The starting design is a 73-residue minibinder whose three helices sit against the strands and loops of ApaG, a Co2+/Mg2+ efflux protein from Flavobacteriales.

Target sequence: MESAITSGVKVTVNTRYMQEQSEPGKGAFLFAYDVFITNNNLYPVQLLSRHWIIYDSLFPKREIRGEGVVGEKPIIEPGETFRYQSFCDLHSSIGWMQGEYLFRVDGNQQLLEVTIPKFELMLPEQMN

Starting binder: QDEIEEQVEEVLDDLFDSLGFDPDNPPQSKSGNAMRKEIAPRLLEAARKQKLSEEQLKELAKRVLREIADDFI

In silico complex, binder last:
């Protein structure tokens, strides 16, 4: 579990290895990650876009940019938490992810670049 | 046609249950629904082109999930 706070927005990430959906013999390692985004500000914020950097230890890193998350641009009210789950497919048994979300303060044009903390993706037996 | 759709829906229900999506938790159900909308057509297309066993269809669903993961990162 990793957390970061940027401009009153807290991002927390949990991960797990999806053994039944992976195929290590074919270089397919699937990880689930749960993201919790808490708005500690007194104003609503809207998630507009995401930027991910994915480090796959035996392969070149990947960058992903897209609008929203899971097909949504959620507005997170003061004190509320938005949660979503997604997946990352690695071709190595170990790697990590990091990035940022772009938020807009609801009701004006102020933009907030919110850090997604670095978190590792690894098989349980490789955790020492 | 209806039989194939039922088979695909049942396979997808099992897949998302195994991934831990709770249909009664709106944030989790929204994530699952978005992914389901991507996976279902590909499973239907494959099942209509050739007869697949339940096990073959389950394995195809897992492979498609891995292939679309980048769209949802």
């Amino acid at each position: 579990m990793e957390s970061a706070i940027t401009s009153g927005v807290k991002v927390t990430v949990n991960t797990r290895y999806m053994q039944e959906q992976s195929e290590p013999g074919k270089g397919a390692f699937l990880f689930a990650y749960d993201v919790f985004i808490t708005n500690n500000n007194l104003y609503p914020v809207q998630l507009l876009s995401r930027h991910w950097i994915i480090y796959d230890s035996l392969f070149p890193k990947r960058e992903i940019r897209g609008e929203g998350v899971v097909g949504e641009k959620p507005i997170i009210e003061p004190g509320e938490t938005f949660r979503y789950q997604s997946f990352c497919d690695l071709h190595s048994s170990i790697g990590w992810m990091q990035g940022e979300y772009l938020f807009r303060v609801d009701g004006n044009q102020q933009l907030l670049e919110v850090t997604i903390p670095k978190f590792e993706l690894m098989l349980p037996e490789q955790m020492n | 046609q209806d039989e194939i759709e039922e088979q695909v829906e049942e396979v997808l229900d099992d897949l998302f249950d195994s991934l831990g999506f709770d249909p009664d938790n709106p944030p989790q159900s929204k994530s699952g629904n978005a992914m389901r909308k991507e996976i279902a057509p590909r499973l239907l297309e494959a099942a209509r082109k050739q007869k697949l066993s339940e096990e073959q269809l389950k394995e195809l669903a897992k492979r498609v999930l891995r292939e679309i993961a980048d769209d949802f990162i």

All structures and binding effects here come from computation rather than measurement.

The binder's Leu19, Phe21, Met35 and Ala69 gather around target Phe87, while its last residue, Ile73, nestles among target Trp52, Ile54, Ile64 and Cys88. Binder Lys30, Arg66 and Asp70 form salt bridges with target Glu72, Glu23 and Arg62, respectively. Each mutant carries replacements in the binder and is compared with the incumbent, the best design so far.

## Positions 15 and 31

What do L15A in helix 1 and S31T in helix 2 do together? They are predicted to be damaging. Binder Leu15 only grazes target Gln21, while Ser31 touches target Val70 and hydrogen-bonds to the Gln85 backbone. The mutant cannot be placed reliably, so its contacts are unknown, and neither replacement can be singled out.

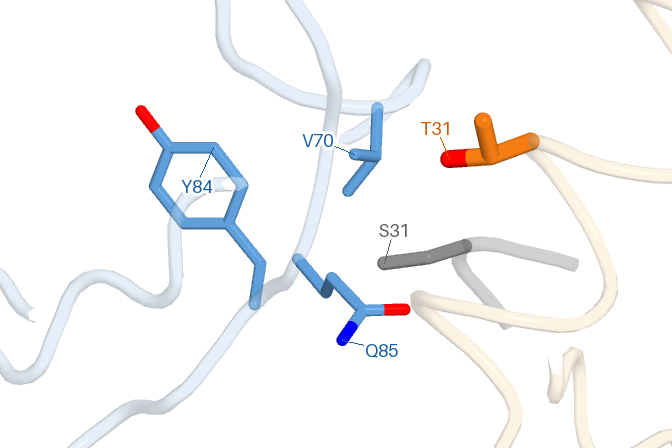
S31T beside target Val70, Tyr84 and Gln85, with the old side chain gray, the new one orange and target residues blue. In every panel, a dashed line is a polar contact in that particular model; the text follows the consensus of the predictions, so the two can differ.

## Positions 31, 69 and 72

How does S31F fare with A69I and F72A in helix 3? The combination is predicted to be tolerated, without displacing the incumbent. Binder Phe31 keeps target Val70 but lacks serine's hydrogen bond, Ile69 adds target Leu30, and Ala72 no longer bonds to target Ser86. Elsewhere, binder Asp22 gains a salt bridge to target Arg83, while Met35 loses its contacts. Gains and losses may cancel.

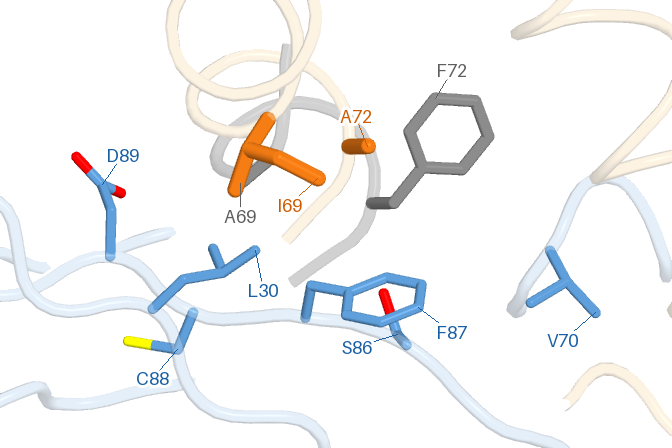
A69I and F72A with target Leu30, Val70, Ser86, Phe87, Cys88 and Asp89.

## Position 15

What happens with L15R alone? The modelled interface deteriorates, and the mutant is discarded. Leucine's light touch on target Gln21 gives way to an uncertain binding arrangement. Perhaps this hydrophobic side chain mainly supports the binder's own fold.

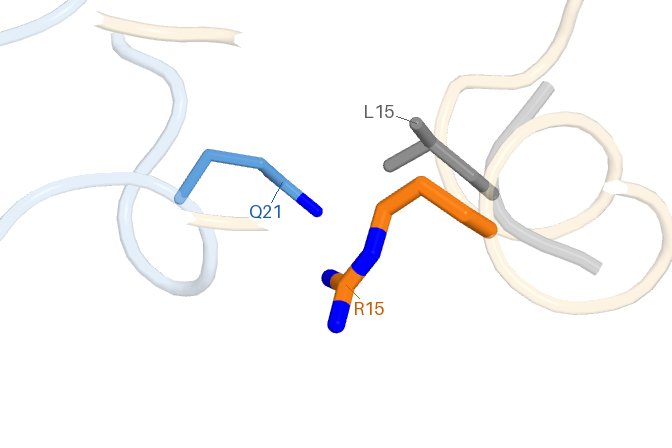
L15R near target Gln21.

## Position 27

What does P27A, early in helix 2, bring? The modelled interface improves greatly, making this mutant the incumbent. Binder Pro27 merely brushes target Arg83, whereas Ala27 rests against target Phe82. Binder Asn25 and Lys30 gain hydrogen bonds to the backbones of target Arg83 and Gly71, although Ser31 loses its bond to target Gln85. Removing proline's rigid ring may let this segment settle more closely.

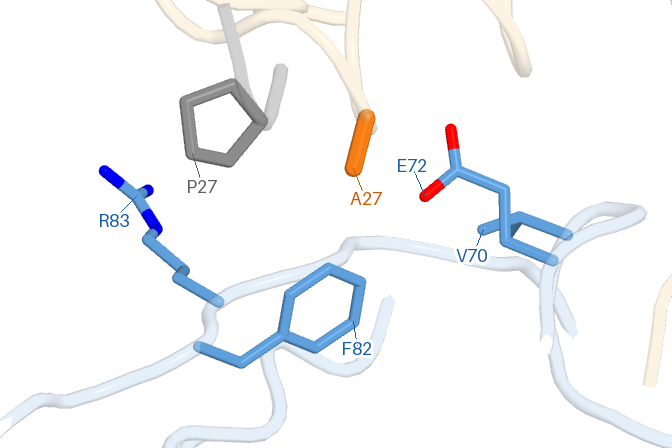
P27A with target Val70, Glu72, Phe82 and Arg83.

## Position 15 with Ala27

How does L15R behave in this new background? It is predicted to be severely damaging and is dropped. Again, leucine's marginal contact with target Gln21 explains little, and the arginine mutant has no dependable placement. A residue can evidently matter while hardly meeting the target.

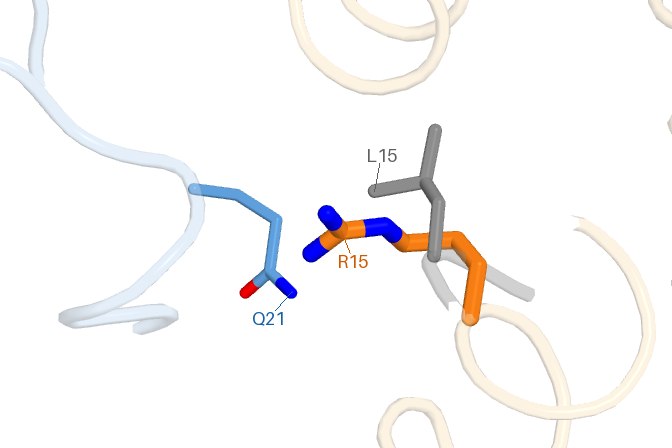
L15R alongside target Gln21.

## Position 59

What follows from E59P in helix 3? The modelled interface deteriorates, so glutamate stays. Binder Glu59 lies near the similarly negative target Glu23. Proline removes that pairing but makes no lasting contact, and binder Asn25 loses its bond to target Arg83. Since proline cannot donate a backbone hydrogen bond, disturbing the helix probably costs more than the charge relief earns.

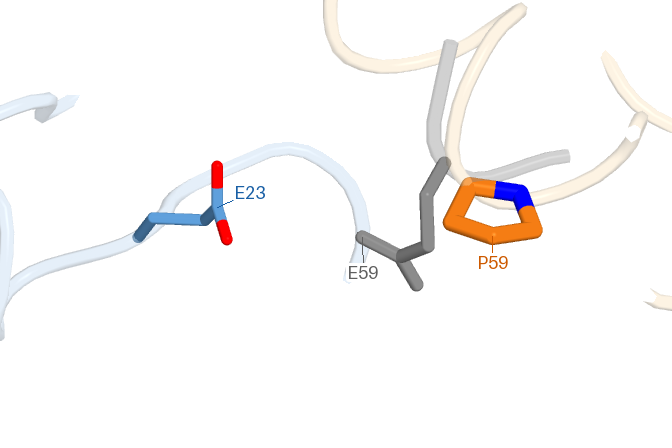
E59P near target Glu23.

## Position 72

What is the effect of F72Y, next to the binder's C-terminus? It is predicted to be strongly damaging and is set aside. Tyrosine preserves phenylalanine's backbone hydrogen bond to target Ser86, but binder Lys62 and Arg66 lose packing against target Glu20 and Leu30, respectively. The local contacts do not explain so large an effect.

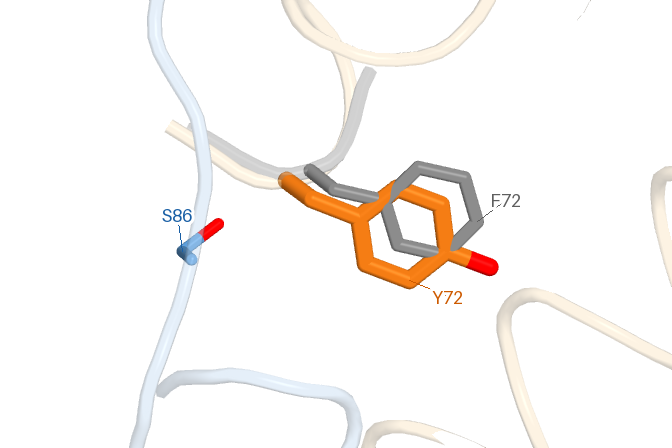
F72Y beside target Ser86.

## Position 62

How does helix 3 respond to K62Y? The modelled interface deteriorates sharply, leaving the incumbent in place. Both side chains lie against target Glu20 and Gln21, but only lysine hydrogen-bonds to the Glu20 backbone. Binder Leu65 also loses target Gln21. Lysine's long, flexible chain and charged tip seem to suit this polar patch.

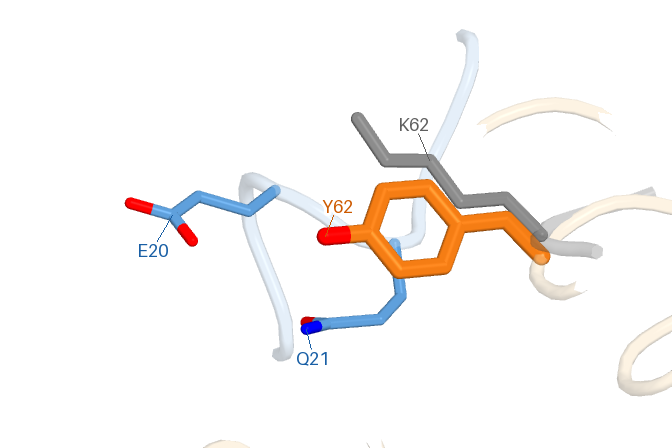
K62Y with target Glu20 and Gln21.

## Positions 28 and 70

What comes of pairing Q28D in helix 2 with D70R in helix 3? The pair is predicted to be advantageous and becomes the incumbent. Binder Gln28 only skims the surface, whereas Asp28 forms a salt bridge with target Arg83. Binder Arg70 trades aspartate's bridge to target Arg62 for a bridge to target Asp89 and a hydrogen bond to His91. These new pairings may outweigh its proximity to the positive Arg62, though this mutant cannot apportion the credit.

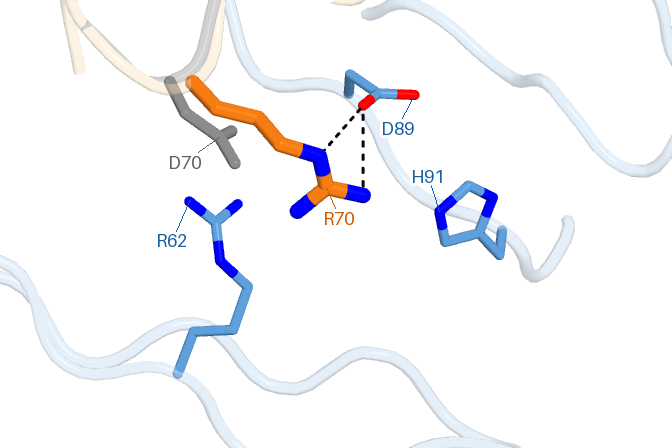
D70R among target Arg62, Asp89 and His91.

## Position 30

What does K30R, which preserves the charge in helix 2, do? It is predicted to be highly damaging, and lysine is retained. Binder Arg30 bridges to target Glu72, touches Val70 and Phe82, and bonds to the Arg83 backbone. However, lysine's bond to target Gly71 disappears, as do binder Ala27's contact with target Phe82 and binder Leu19's bond to target Gln85. The bulkier tip may win its contacts by displacing its neighbours.

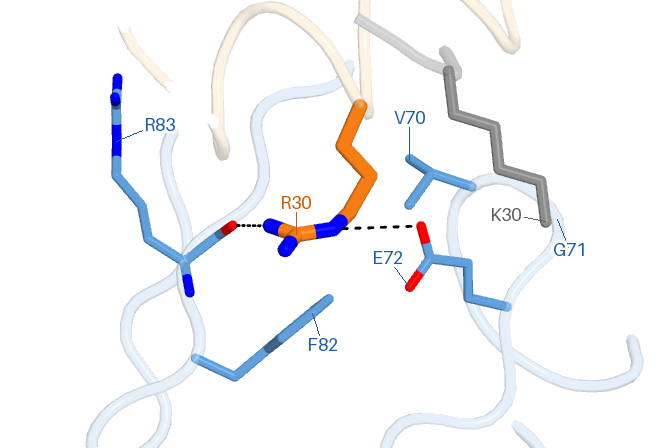
K30R with target Val70, Gly71, Glu72, Phe82 and Arg83.

## Positions 15, 30 and 72

What if L15R, K30R and F72Y come together? The modelled interface deteriorates badly, and none is kept. With no trustworthy arrangement of the complex, the fate of the incumbent's bonds to target Gly71 and Ser86 is unknown. Each replacement was already unfavourable alone, and combining them offers no rescue.

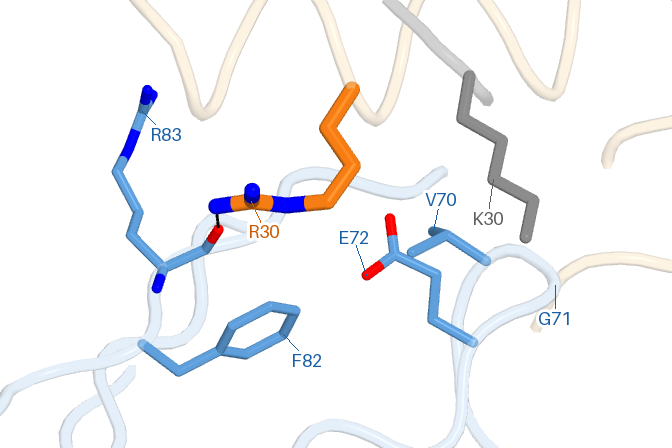
K30R near target Val70, Gly71, Glu72, Phe82 and Arg83.

## Positions 25, 62 and 73

How do N25D in the first loop, K62S and the terminal I73L fare? Together they are predicted to be very damaging, so the incumbent stands. Binder Asp25 exchanges a hydrogen bond to the target Arg83 backbone for a salt bridge with that residue. Binder Ser62 loses target Glu20, and Leu73 swaps target Trp52 for Tyr33 and Ile64. Losing lysine's bond echoes K62Y, but any of the three could be responsible.

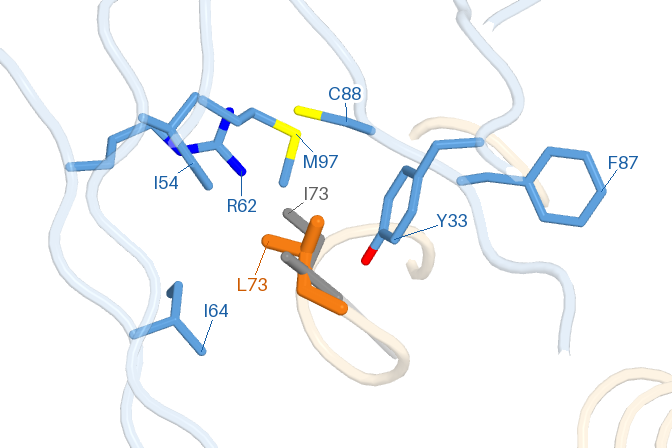
I73L among target Tyr33, Ile54, Arg62, Ile64, Phe87, Cys88 and Met97.

## Positions 31, 40 and 72

What happens when S31L and A40G in helix 2 accompany F72Y? The modelled interface improves, and all three enter the incumbent. Binder Leu31 keeps target Val70 and also reaches Phe87, a fitting hydrophobic partner. Binder Ala27 adds target Tyr84, while Ala69 loses target Phe87. Position 40 makes no persistent contact either way, and Tyr72 retains the backbone bond to target Ser86. Leucine is a plausible contributor, but it is not isolated here, and tyrosine's earlier penalty may depend on context.

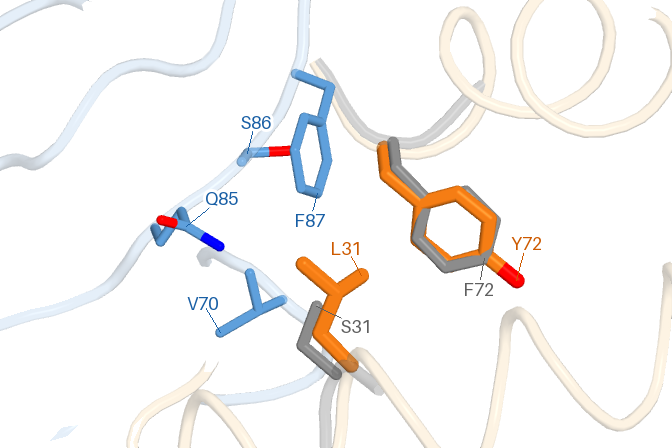
S31L and F72Y with target Val70, Gln85, Ser86 and Phe87.

## Position 63

What does the charge reversal R63E do in helix 3? It is predicted to be tolerated, with no clear gain, and is not adopted. Binder Arg63 sits near the similarly positive target Lys26. Glutamate removes that pairing without forming a stable contact, and binder Arg66 loses packing against target Glu23. The repulsion may be weak to begin with.

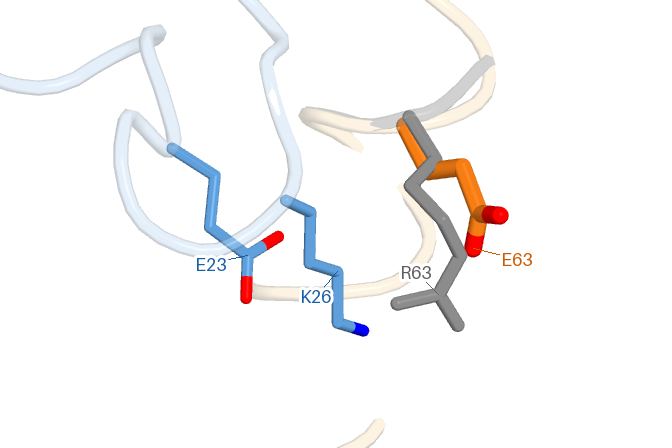
R63E near target Glu23 and Lys26.

## Position 35

What changes with M35F in helix 2? The modelled interface is about as good as before, and methionine stays. Either side chain leans on target Phe87, suggesting that both hydrophobic shapes fit. Binder Leu19 and Phe21 lose contacts with target Gln85 at little apparent net cost.

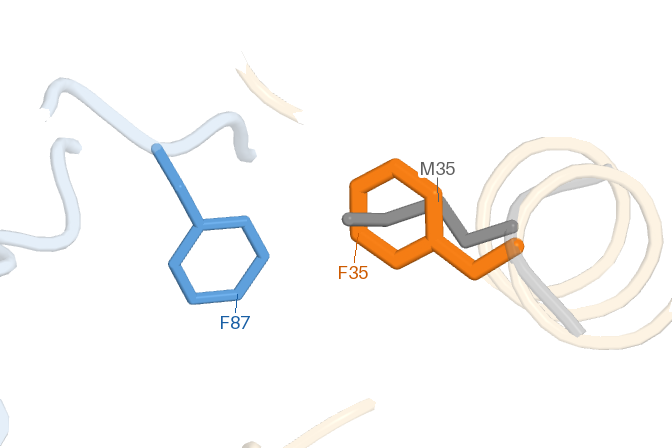
M35F beside target Phe87.

## Position 28

What results from D28Q, restoring the original residue? It is predicted to be damaging, so aspartate remains. Binder Gln28 touches target Gln85 but gives up the salt bridge to target Arg83, and binder Leu31 shifts from target Phe87 to Ser86. This reversal isolates position 28 and supports a negative charge there.

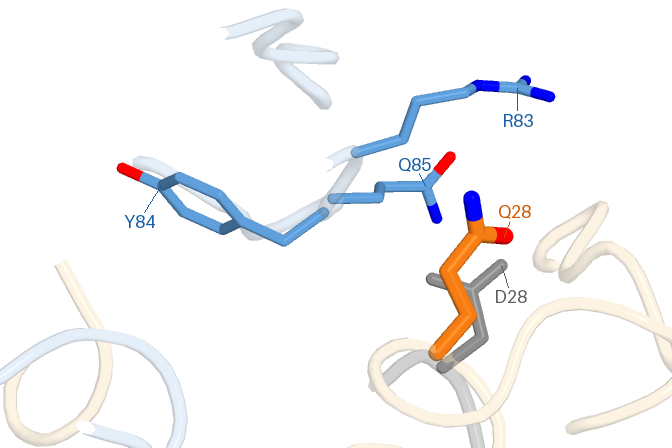
D28Q with target Arg83, Tyr84 and Gln85.

## The resulting design

The best design overall carries P27A, Q28D, S31L, A40G, D70R and F72Y. Its interface is confidently modelled and predicted to be far better than the starting one.

Final binder: QDEIEEQVEEVLDDLFDSLGFDPDNPADSKLGNAMRKEIGPRLLEAARKQKLSEEQLKELAKRVLREIARDYI

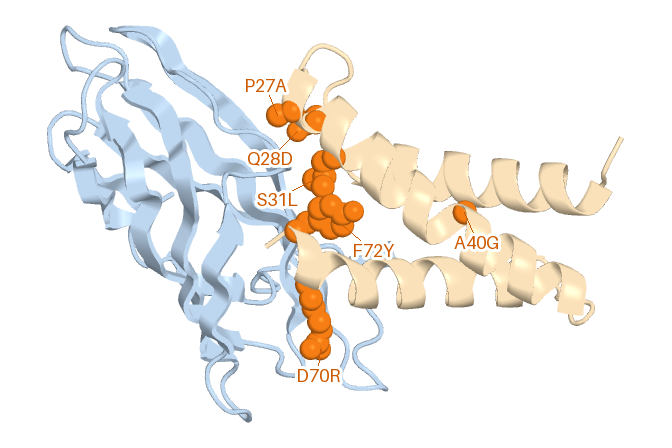
The whole final complex, with the target pale blue, the binder pale orange and side chains that differ from the start as orange spheres.

## What the target wants

The predictions favor a hydrophobic centre, with binder Leu19, Phe21, Leu31 and either methionine or phenylalanine at 35 around target Phe87. Binder Ile73 covers the patch around target Trp52, and small Ala27, the clearest single gain, fits against target Phe82 and Tyr84.

Around this centre, they favor well-placed polar groups: binder Asp28 facing target Arg83, and lysines at 30 and 62 reaching the backbones of target Gly71 and Glu20. Binder Arg66 pairs with target Glu23, and Arg70 with target Asp89 and His91, although their separate contributions are untested.

They disfavor arginine at binder positions 15 and 30, proline at 27 and 59, and tyrosine at 62, while Tyr72 is supported only in combination. Neither adding contacts nor removing a potential repulsion guarantees a predicted gain, so judge each replacement by what happens to its neighbours as well.